Engineer: The target is a YcgL domain-containing protein from Methylophilaceae, possibly just one domain of it: MKVDIYKSASSNHKFISVVAGSDISHVEVQDPDFAKLIRKSSGVELDESPASLITSDIKKQGYHLHLARYPIC

The starting design is an 81-residue minibinder: SIEEMKLIRRIKREINDLVELAEELAKKGIRSAKDRLLSIFEKLHKEAKEKLSPKNREEILRIIEDGFLLVKTELSDDQNN

Predicted structure:
Amino acid sequence: MKVDIYKSASSNHKFISVVAGSDISHVEVQDPDFAKLIRKSSGVELDESPASLITSDIKKQGYHLHLARYPIC
Amino acid sequence: SIEEMKLIRRIKREINDLVELAEELAKKGIRSAKDRLLSIFEKLHKEAKEKLSPKNREEILRIIEDGFLLVKTELSDDQNN
């Protein structure tokens, strides 16, 4: 599966992945940080990734939300 | 358990550090370390699968997979636009 990755314009740590070539305007996410997106990369191959939890999310809901940094509590 | 929480904190810290390093290398146009960084994510992924309880495993594996994808993306040679 190939994906396009978008970064939140308002957060340096929030990203969304969709099937490559998909219209990102159809993705409805309630987090306001995803209201404006910058295309970070296109055509990224997921078949080289360890385990496909990301692929599962995209198959189930059409997108995957992820963070570049995670809270260390 | 206390030991499991220590492992989770270490993995999260390593992931954050690796992503930050990849972002810095990408800004400099340095992509030679990609495979080395990706192999660290693969090691962490295996460690999480083997050592974490089912309660925490999926969350931590998702964090590792997210970091792996971001580093792969930032350091890939095909930055066509």
């Amino acid at each position: 599966m190939k994906v396009d990755i978008y970064k939140s314009a308002s957060s340096n740590h929030k990203f969304i992945s969709v099937v490559a070539g998909s219209d990102i305007s159809h993705v409805e996410v309630q987090d306001p940080d995803f209201a404006k997106l910058i295309r970070k990369s296109s055509g990224v191959e997921l078949d080289e990734s360890p385990a496909s939890l990301i692929t599962s999310d995209i198959k189930k809901q059409g997108y995957h939300l992820h963070l570049a940094r995670y809270p260390i509590c | 358990s206390i030991e499991e929480m220590k492992l989770i904190r270490r993995i999260k810290r390593e992931i954050n550090d690796l992503v930050e390093l990849a972002e810095e290398l990408a800004k400099k146009g340095i992509r030679s370390a990609k495979d080395r960084l990706l192999s660290i994510f693969e090691k962490l992924h295996k460690e999480a699968k083997e050592k974490l309880s089912p309660k925490n495993r999926e969350e931590i594996l998702r964090i590792i997979e997210d970091g792996f994808l971001l580093v792969k993306t930032e350091l890939s040679d095909d930055q066509n636009n």

How does it sit?

Analyst: Every structure here, and every verdict on binding, is computed rather than measured. Binder helix 3 lays Leu69, Leu70 and Thr73 against the target's strands, while its Asp66 hydrogen-bonds to target His64 and Tyr70. Helix 1 follows the target's terminal loop, Ala68 to Cys73, and helix 2 touches target Pro50.

Engineer: Binder Arg62 forms a salt bridge with target Asp57, and binder Glu65 rests against target Pro50, Ala51, Leu53 and Ile54. Could R62H with E65I weaken the interaction?

Analyst: Yes, it likely does. The mutant has no reliable pose to inspect. Losing the salt bridge or crowding the target with a branched isoleucine might be responsible.

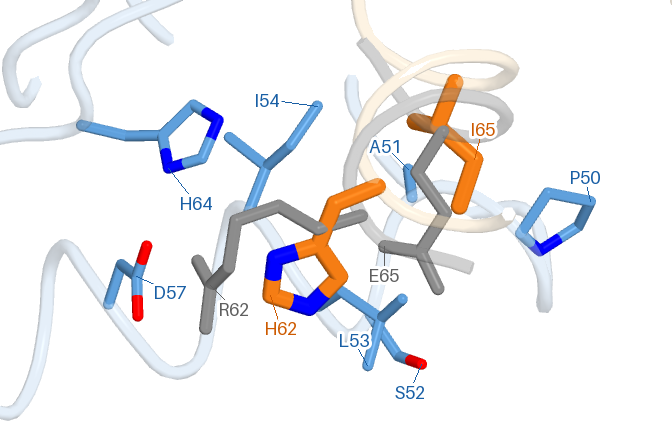
E65I and R62H near target Leu53, Ile54 and Asp57, with old side chains gray, new ones orange and target residues blue. In every panel, a dashed line is a polar contact in that particular model; the text follows the consensus of the predictions, so the two can differ.

Engineer: Binder Glu20 touches target Arg69, and binder Leu69 sits among target Ile5, Leu46 and Ile54. Sort E20L with L69K: stronger binder, weaker binder or no change.

Analyst: A far weaker binder, by prediction, with no trustworthy placement. Burying a charged lysine among hydrophobic side chains is a plausible cause, though E20L may contribute.

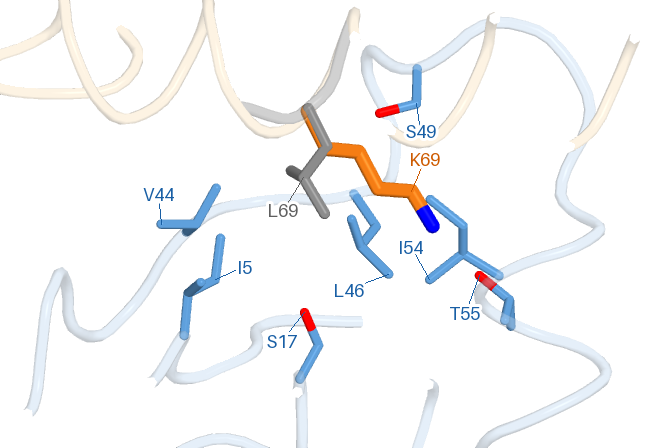
L69K, laid onto the earlier design's pose, near target Ile5, Leu46 and Ile54.

Engineer: Binder Glu58 and Leu61, on helix 3, only graze target Leu53. Were the binder to carry E58M and L61Q, how would it fare?

Analyst: Likely better, so this becomes the running best. Gln61 settles against target Leu53, which Met58 only brushes. Binder Arg62 leaves that leucine, and binder His45 leaves target Pro50. The fit around Leu53 may improve, but neither edit can be credited alone.

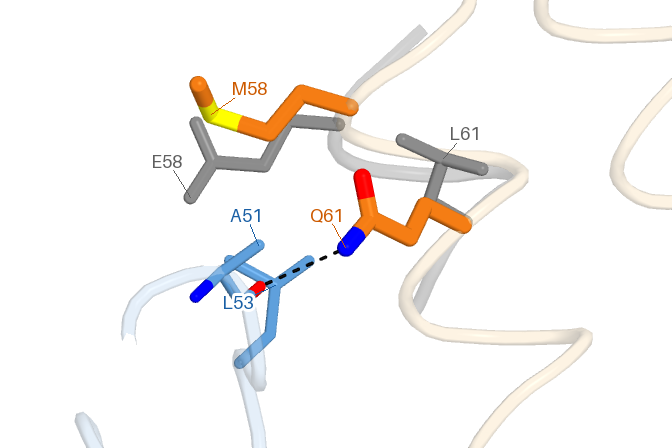
L61Q and E58M beside target Ala51 and Leu53.

Engineer: Neither binder Asp17, on helix 1, nor Asp78, in the tail, holds a lasting target contact. Is binding preserved with D17E and D78N?

Analyst: No, it is predicted to drop. Both replacements also lack stable contacts, and binder Glu20 even gains a salt bridge to target Arg69. The contacts don't explain the loss.

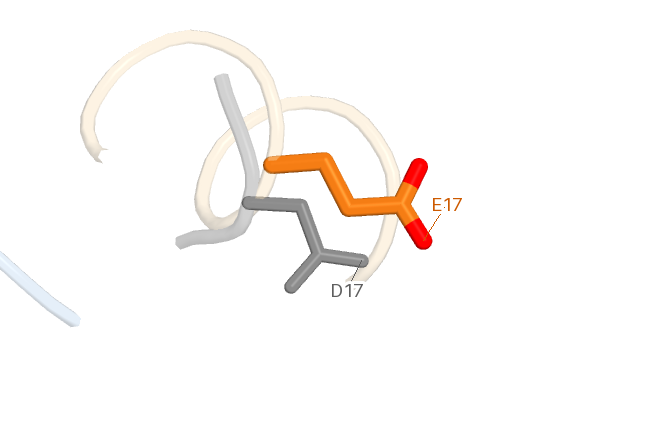
D17E, with no target residue close enough to draw.

Engineer: Binder Arg13 leans on target Ile72, and binder Glu65 now hydrogen-bonds to target Ser52 and the backbone of Leu53 and Ile54. True or false: R13L with E65D changes binding very little.

Analyst: False; predicted binding deteriorates sharply, and the pose becomes uncertain. Aspartate may hold a charge near the target while being too short for those hydrogen bonds, though R13L's share is unknown.

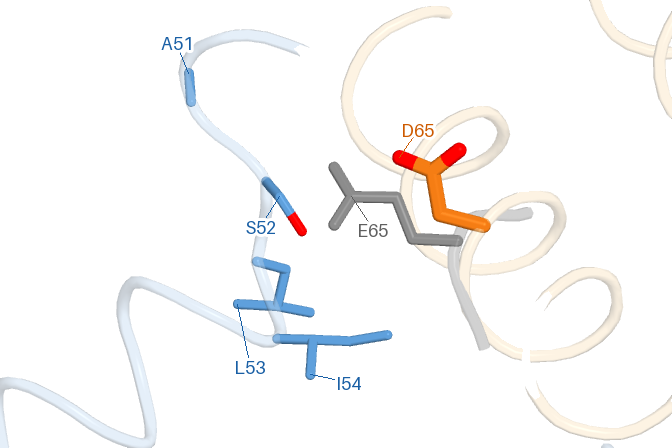
E65D beside target Ser52, Leu53 and Ile54.

Engineer: With binder Arg13 on target Ile72 and binder Met58 skimming target Leu53, could R13F with M58F weaken the interaction?

Analyst: Yes, it likely weakens it. The phenylalanines keep the same partners, so the rings bring no evident gain, but the cause of the decline is unclear.

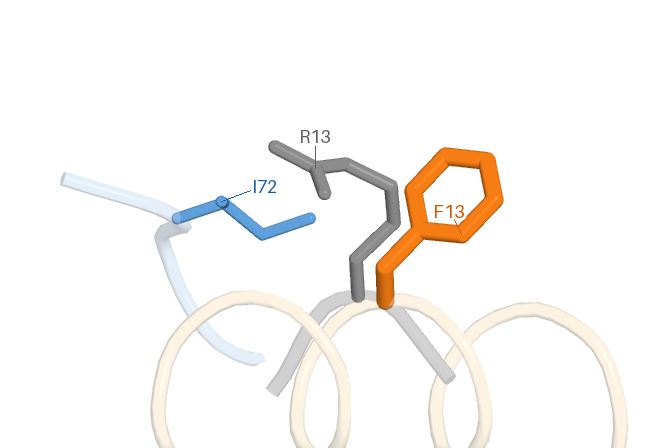
R13F beside target Ile72.

Engineer: Binder Lys12 lightly touches target Pro71 and Ile72, and binder Glu74 pairs with target Lys40. Where does K12R with E74L belong: stronger, weaker or unchanged?

Analyst: Much weaker in the prediction, without a dependable pose. Leucine cannot form the salt bridge, which may matter, but the bulkier arginine cannot be excluded.

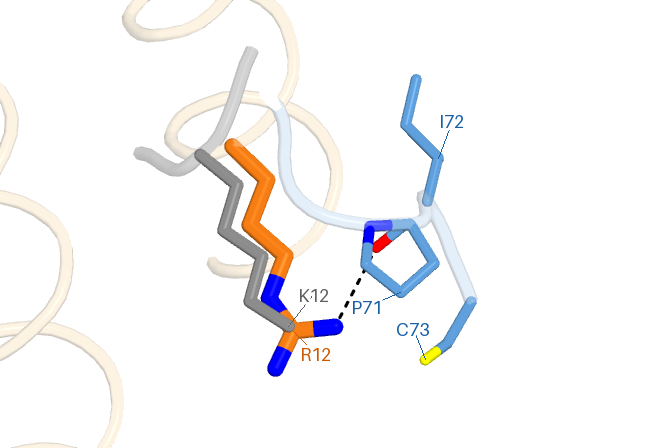
K12R near target Pro71, Ile72 and Cys73.

Engineer: Binder Glu65 hydrogen-bonds along target Ser52 to Ile54, and binder Leu70 lies against target Phe15, His66 and Ala68. How would a mutant carrying E65G and L70H fare?

Analyst: Likely better, and both edits join the running best. His70 stays against target Phe15 and Ala68 and hydrogen-bonds to His66. Gly65 hardly touches the target, but binder Glu42 and His45 now reach target Pro50, while helix 1 loses some packing on target Ala68 and Arg69. Removing a side chain may let helix 2 approach, and histidine may suit its partly polar site; their shares can't be separated.

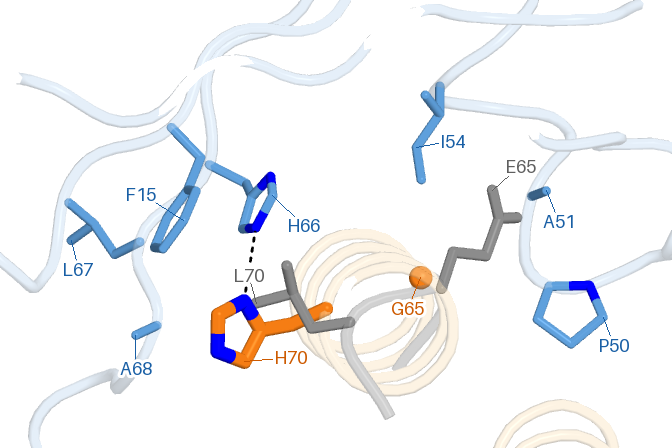
L70H and E65G with target Phe15, Pro50, Ile54, His66 and Ala68.

Engineer: Binder Arg13 and Gln61 now just brush target Ile72 and Leu53, respectively. Is binding preserved with R13W and Q61Y?

Analyst: Yes, predicted binding is essentially preserved, and the running best stays. Trp13 lies more fully against target Ile72, while Tyr61 remains marginal. Aromatic bulk seems to buy little here.

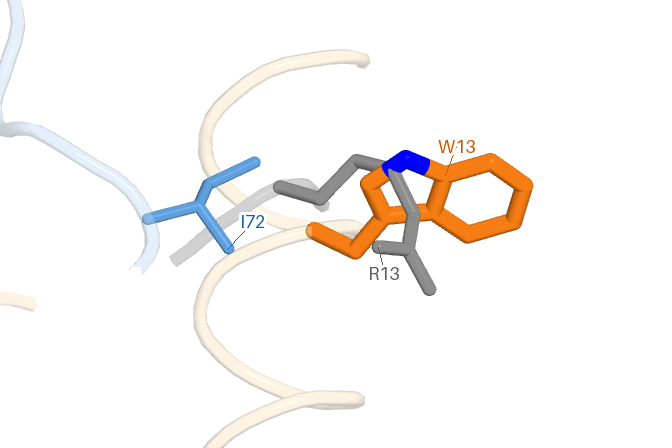
R13W beside target Ile72.

Engineer: Binder Glu20 grazes target Arg69. Binder Lys72 touches target Val44, hydrogen-bonds to the Glu45 backbone and pairs with Glu48. True or false: E20D with K72R makes little difference.

Analyst: False; binding is expected to deteriorate. Asp20 gains a salt bridge to target Arg69, and Arg72 keeps the polar contacts but leaves target Val44. Hydrogen bonds from binder His70 to target His66 and from the binder's Thr73 backbone to target Ser41 disappear. Even charge-preserving edits may shift helix 3 unfavorably.

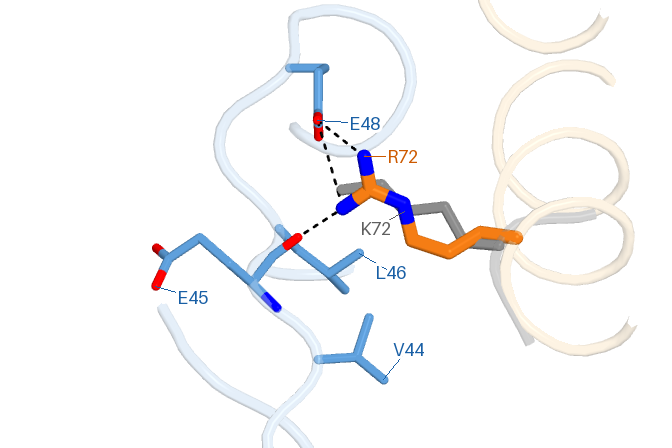
K72R near target Val44, Glu45 and Glu48.

Engineer: Binder His70 contacts target Phe15, His66 and Ala68, and binder Gln79, in the tail, skims target Ser42. Could H70D with Q79E weaken the interaction?

Analyst: Yes, that is the prediction. Asp70 keeps the hydrogen bond to target His66 but loses Phe15 and Ala68, and Glu79 has no lasting partner. The binder's Thr73 backbone loses its hydrogen bond, although binder Glu74 regains target Lys40. Position 70 probably needs packing that a hydrogen bond alone can't replace.

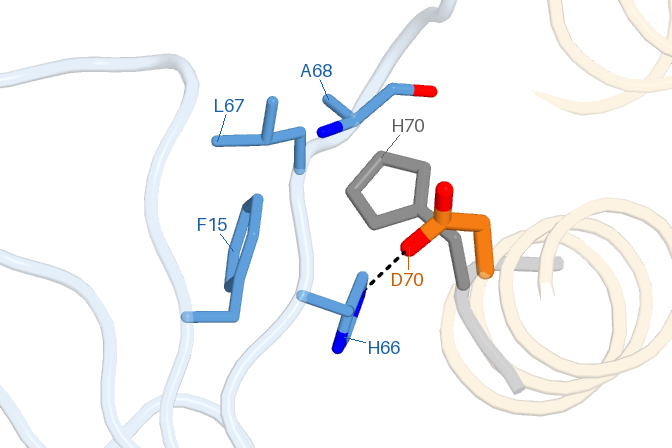
H70D with target Phe15, His66 and Ala68.

Engineer: Binder Glu42 rests on target Pro50. Binder Thr73 touches target Ile5, and its backbone hydrogen-bonds to target Ser41. Sort E42A with T73M: stronger, weaker or no change.

Analyst: No change is predicted, so neither is kept. Met73 retains those contacts and adds target Phe15 and Lys40, while Ala42 scarcely reaches target Pro50. A gain and a loss may cancel, or both may be minor.

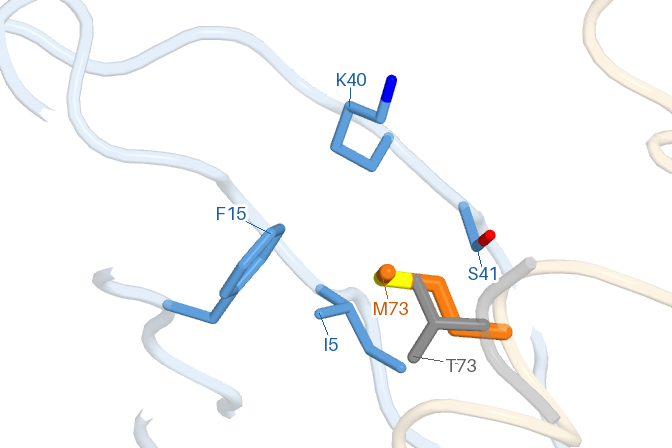
T73M among target Ile5, Phe15, Lys40 and Ser41.

Engineer: Binder Arg13 brushes target Ile72, and binder Arg62 pairs with target Asp57. With R13I and R62K, how would the binder compare with the running best?

Analyst: Likely on par, so the running best stands. Ile13 nestles against target Ile72, and Lys62 trades the salt bridge for a hydrogen bond to target Tyr70. That bridge appears replaceable when another polar contact is available.

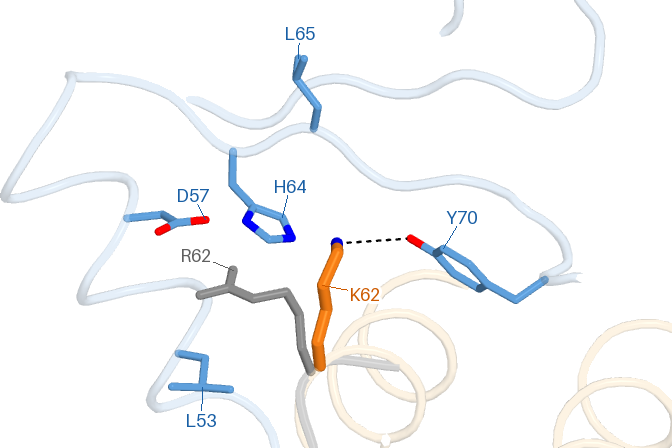
R62K near target Asp57, His64 and Tyr70.

Engineer: Binder Glu20 lightly touches target Arg69, and binder Glu42 sits on target Pro50. Is binding preserved with E20A and E42A?

Analyst: No, computed binding is reduced. Both alanines make only glancing contact. Since E42A is tolerated alongside T73M, losing negative charge near target Arg69 may be the cost, unless the methionine masks a penalty from E42A.

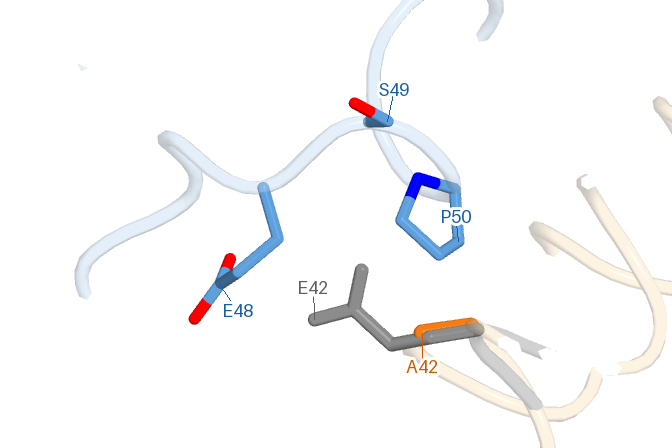
E42A near target Glu48, Ser49 and Pro50.

Engineer: In the binder's tail, Asp78 lies against target Ser41, and Gln79 grazes target Ser42. True or false: D78N with Q79S changes binding very little.

Analyst: False; predicted binding improves, making this the running best. Asn78 hydrogen-bonds to the backbone of target Ser42, while Ser79 brushes target Lys40 and Ser41. The tail may fit this strand better. D78N also appears in a poorer mutant with D17E, so any benefit may depend on its surroundings.

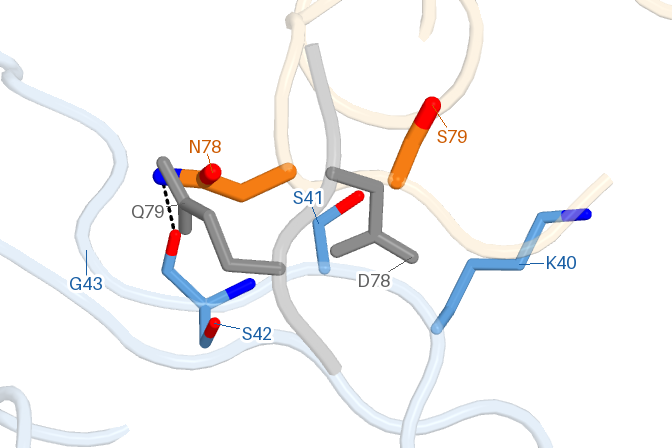
D78N and Q79S along target Lys40, Ser41 and Ser42.

Engineer: Binder Asn16 touches target Arg69 and hydrogen-bonds to the backbone of target Tyr70, while binder Arg62 pairs with target Asp57. Could N16L with R62I weaken the interaction?

Analyst: Yes, it likely does. Leu16 touches target Arg69 and Ile72 without the hydrogen bond, and Ile62 merely skims target Leu53. Binder His70 also loses target His66. Hydrophobic contact apparently fails to replace the polar links.

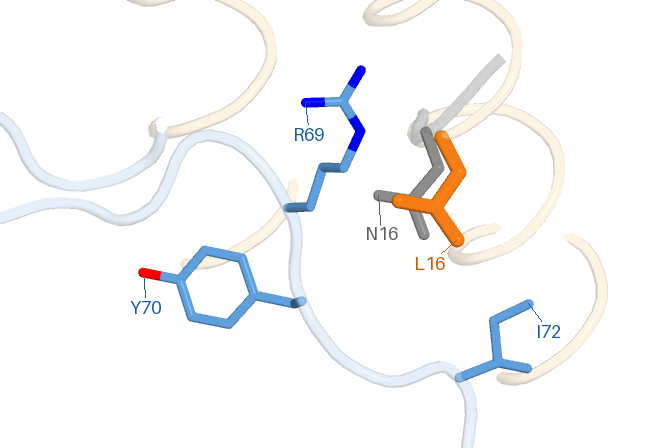
N16L beside target Arg69, Tyr70 and Ile72.

Engineer: Which design is best overall?

Analyst: The one carrying E58M, L61Q, E65G, L70H, D78N and Q79S, which has a confidently modelled interface and is predicted to bind far better than the start: SIEEMKLIRRIKREINDLVELAEELAKKGIRSAKDRLLSIFEKLHKEAKEKLSPKNRMEIQRIIGDGFLHVKTELSDNSNN

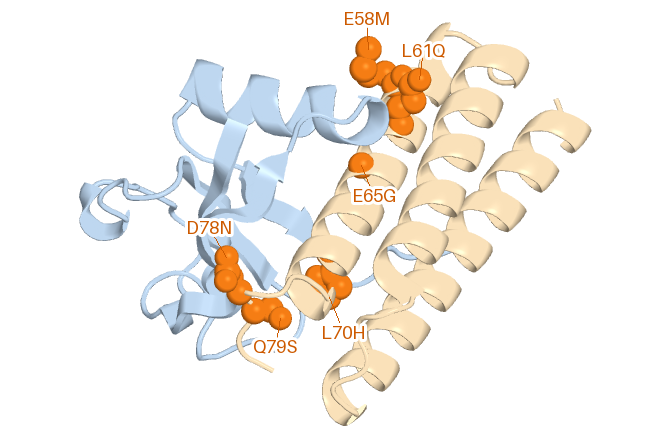
The final complex, with the target pale blue, the binder pale orange and side chains that differ from the start as orange spheres.

Engineer: What does this target want from a binder?

Analyst: The edits come in pairs, so single-position preferences are inferences. The predictions favor an interface centred on binder helix 3. It needs a hydrophobic Leu69 against target Ile5, Leu46 and Ile54, and a residue at 70 that covers target Phe15 and Ala68, with histidine adding a hydrogen bond to His66. Glycine suits binder position 65, lysine 72, and a long, positively charged side chain 62, with Met58 and Gln61 near target Leu53. Binder Asp66 and Phe68 keep contacts from start to finish, but no edit tests them.

Around that core, the predictions favor polar partners: binder Asn16 for the backbone of target Tyr70, binder glutamates at 20 and 74 near target Arg69 and Lys40, and a neutral polar tail along target Arg39 to Ser42. They argue against a charge at binder position 69, aspartate at 65 or 70, and hydrophobic replacements at 16, 20, 62, 65 or 74. Hydrophobic side chains at 13 bring no predicted gain, even when they add contact with the target.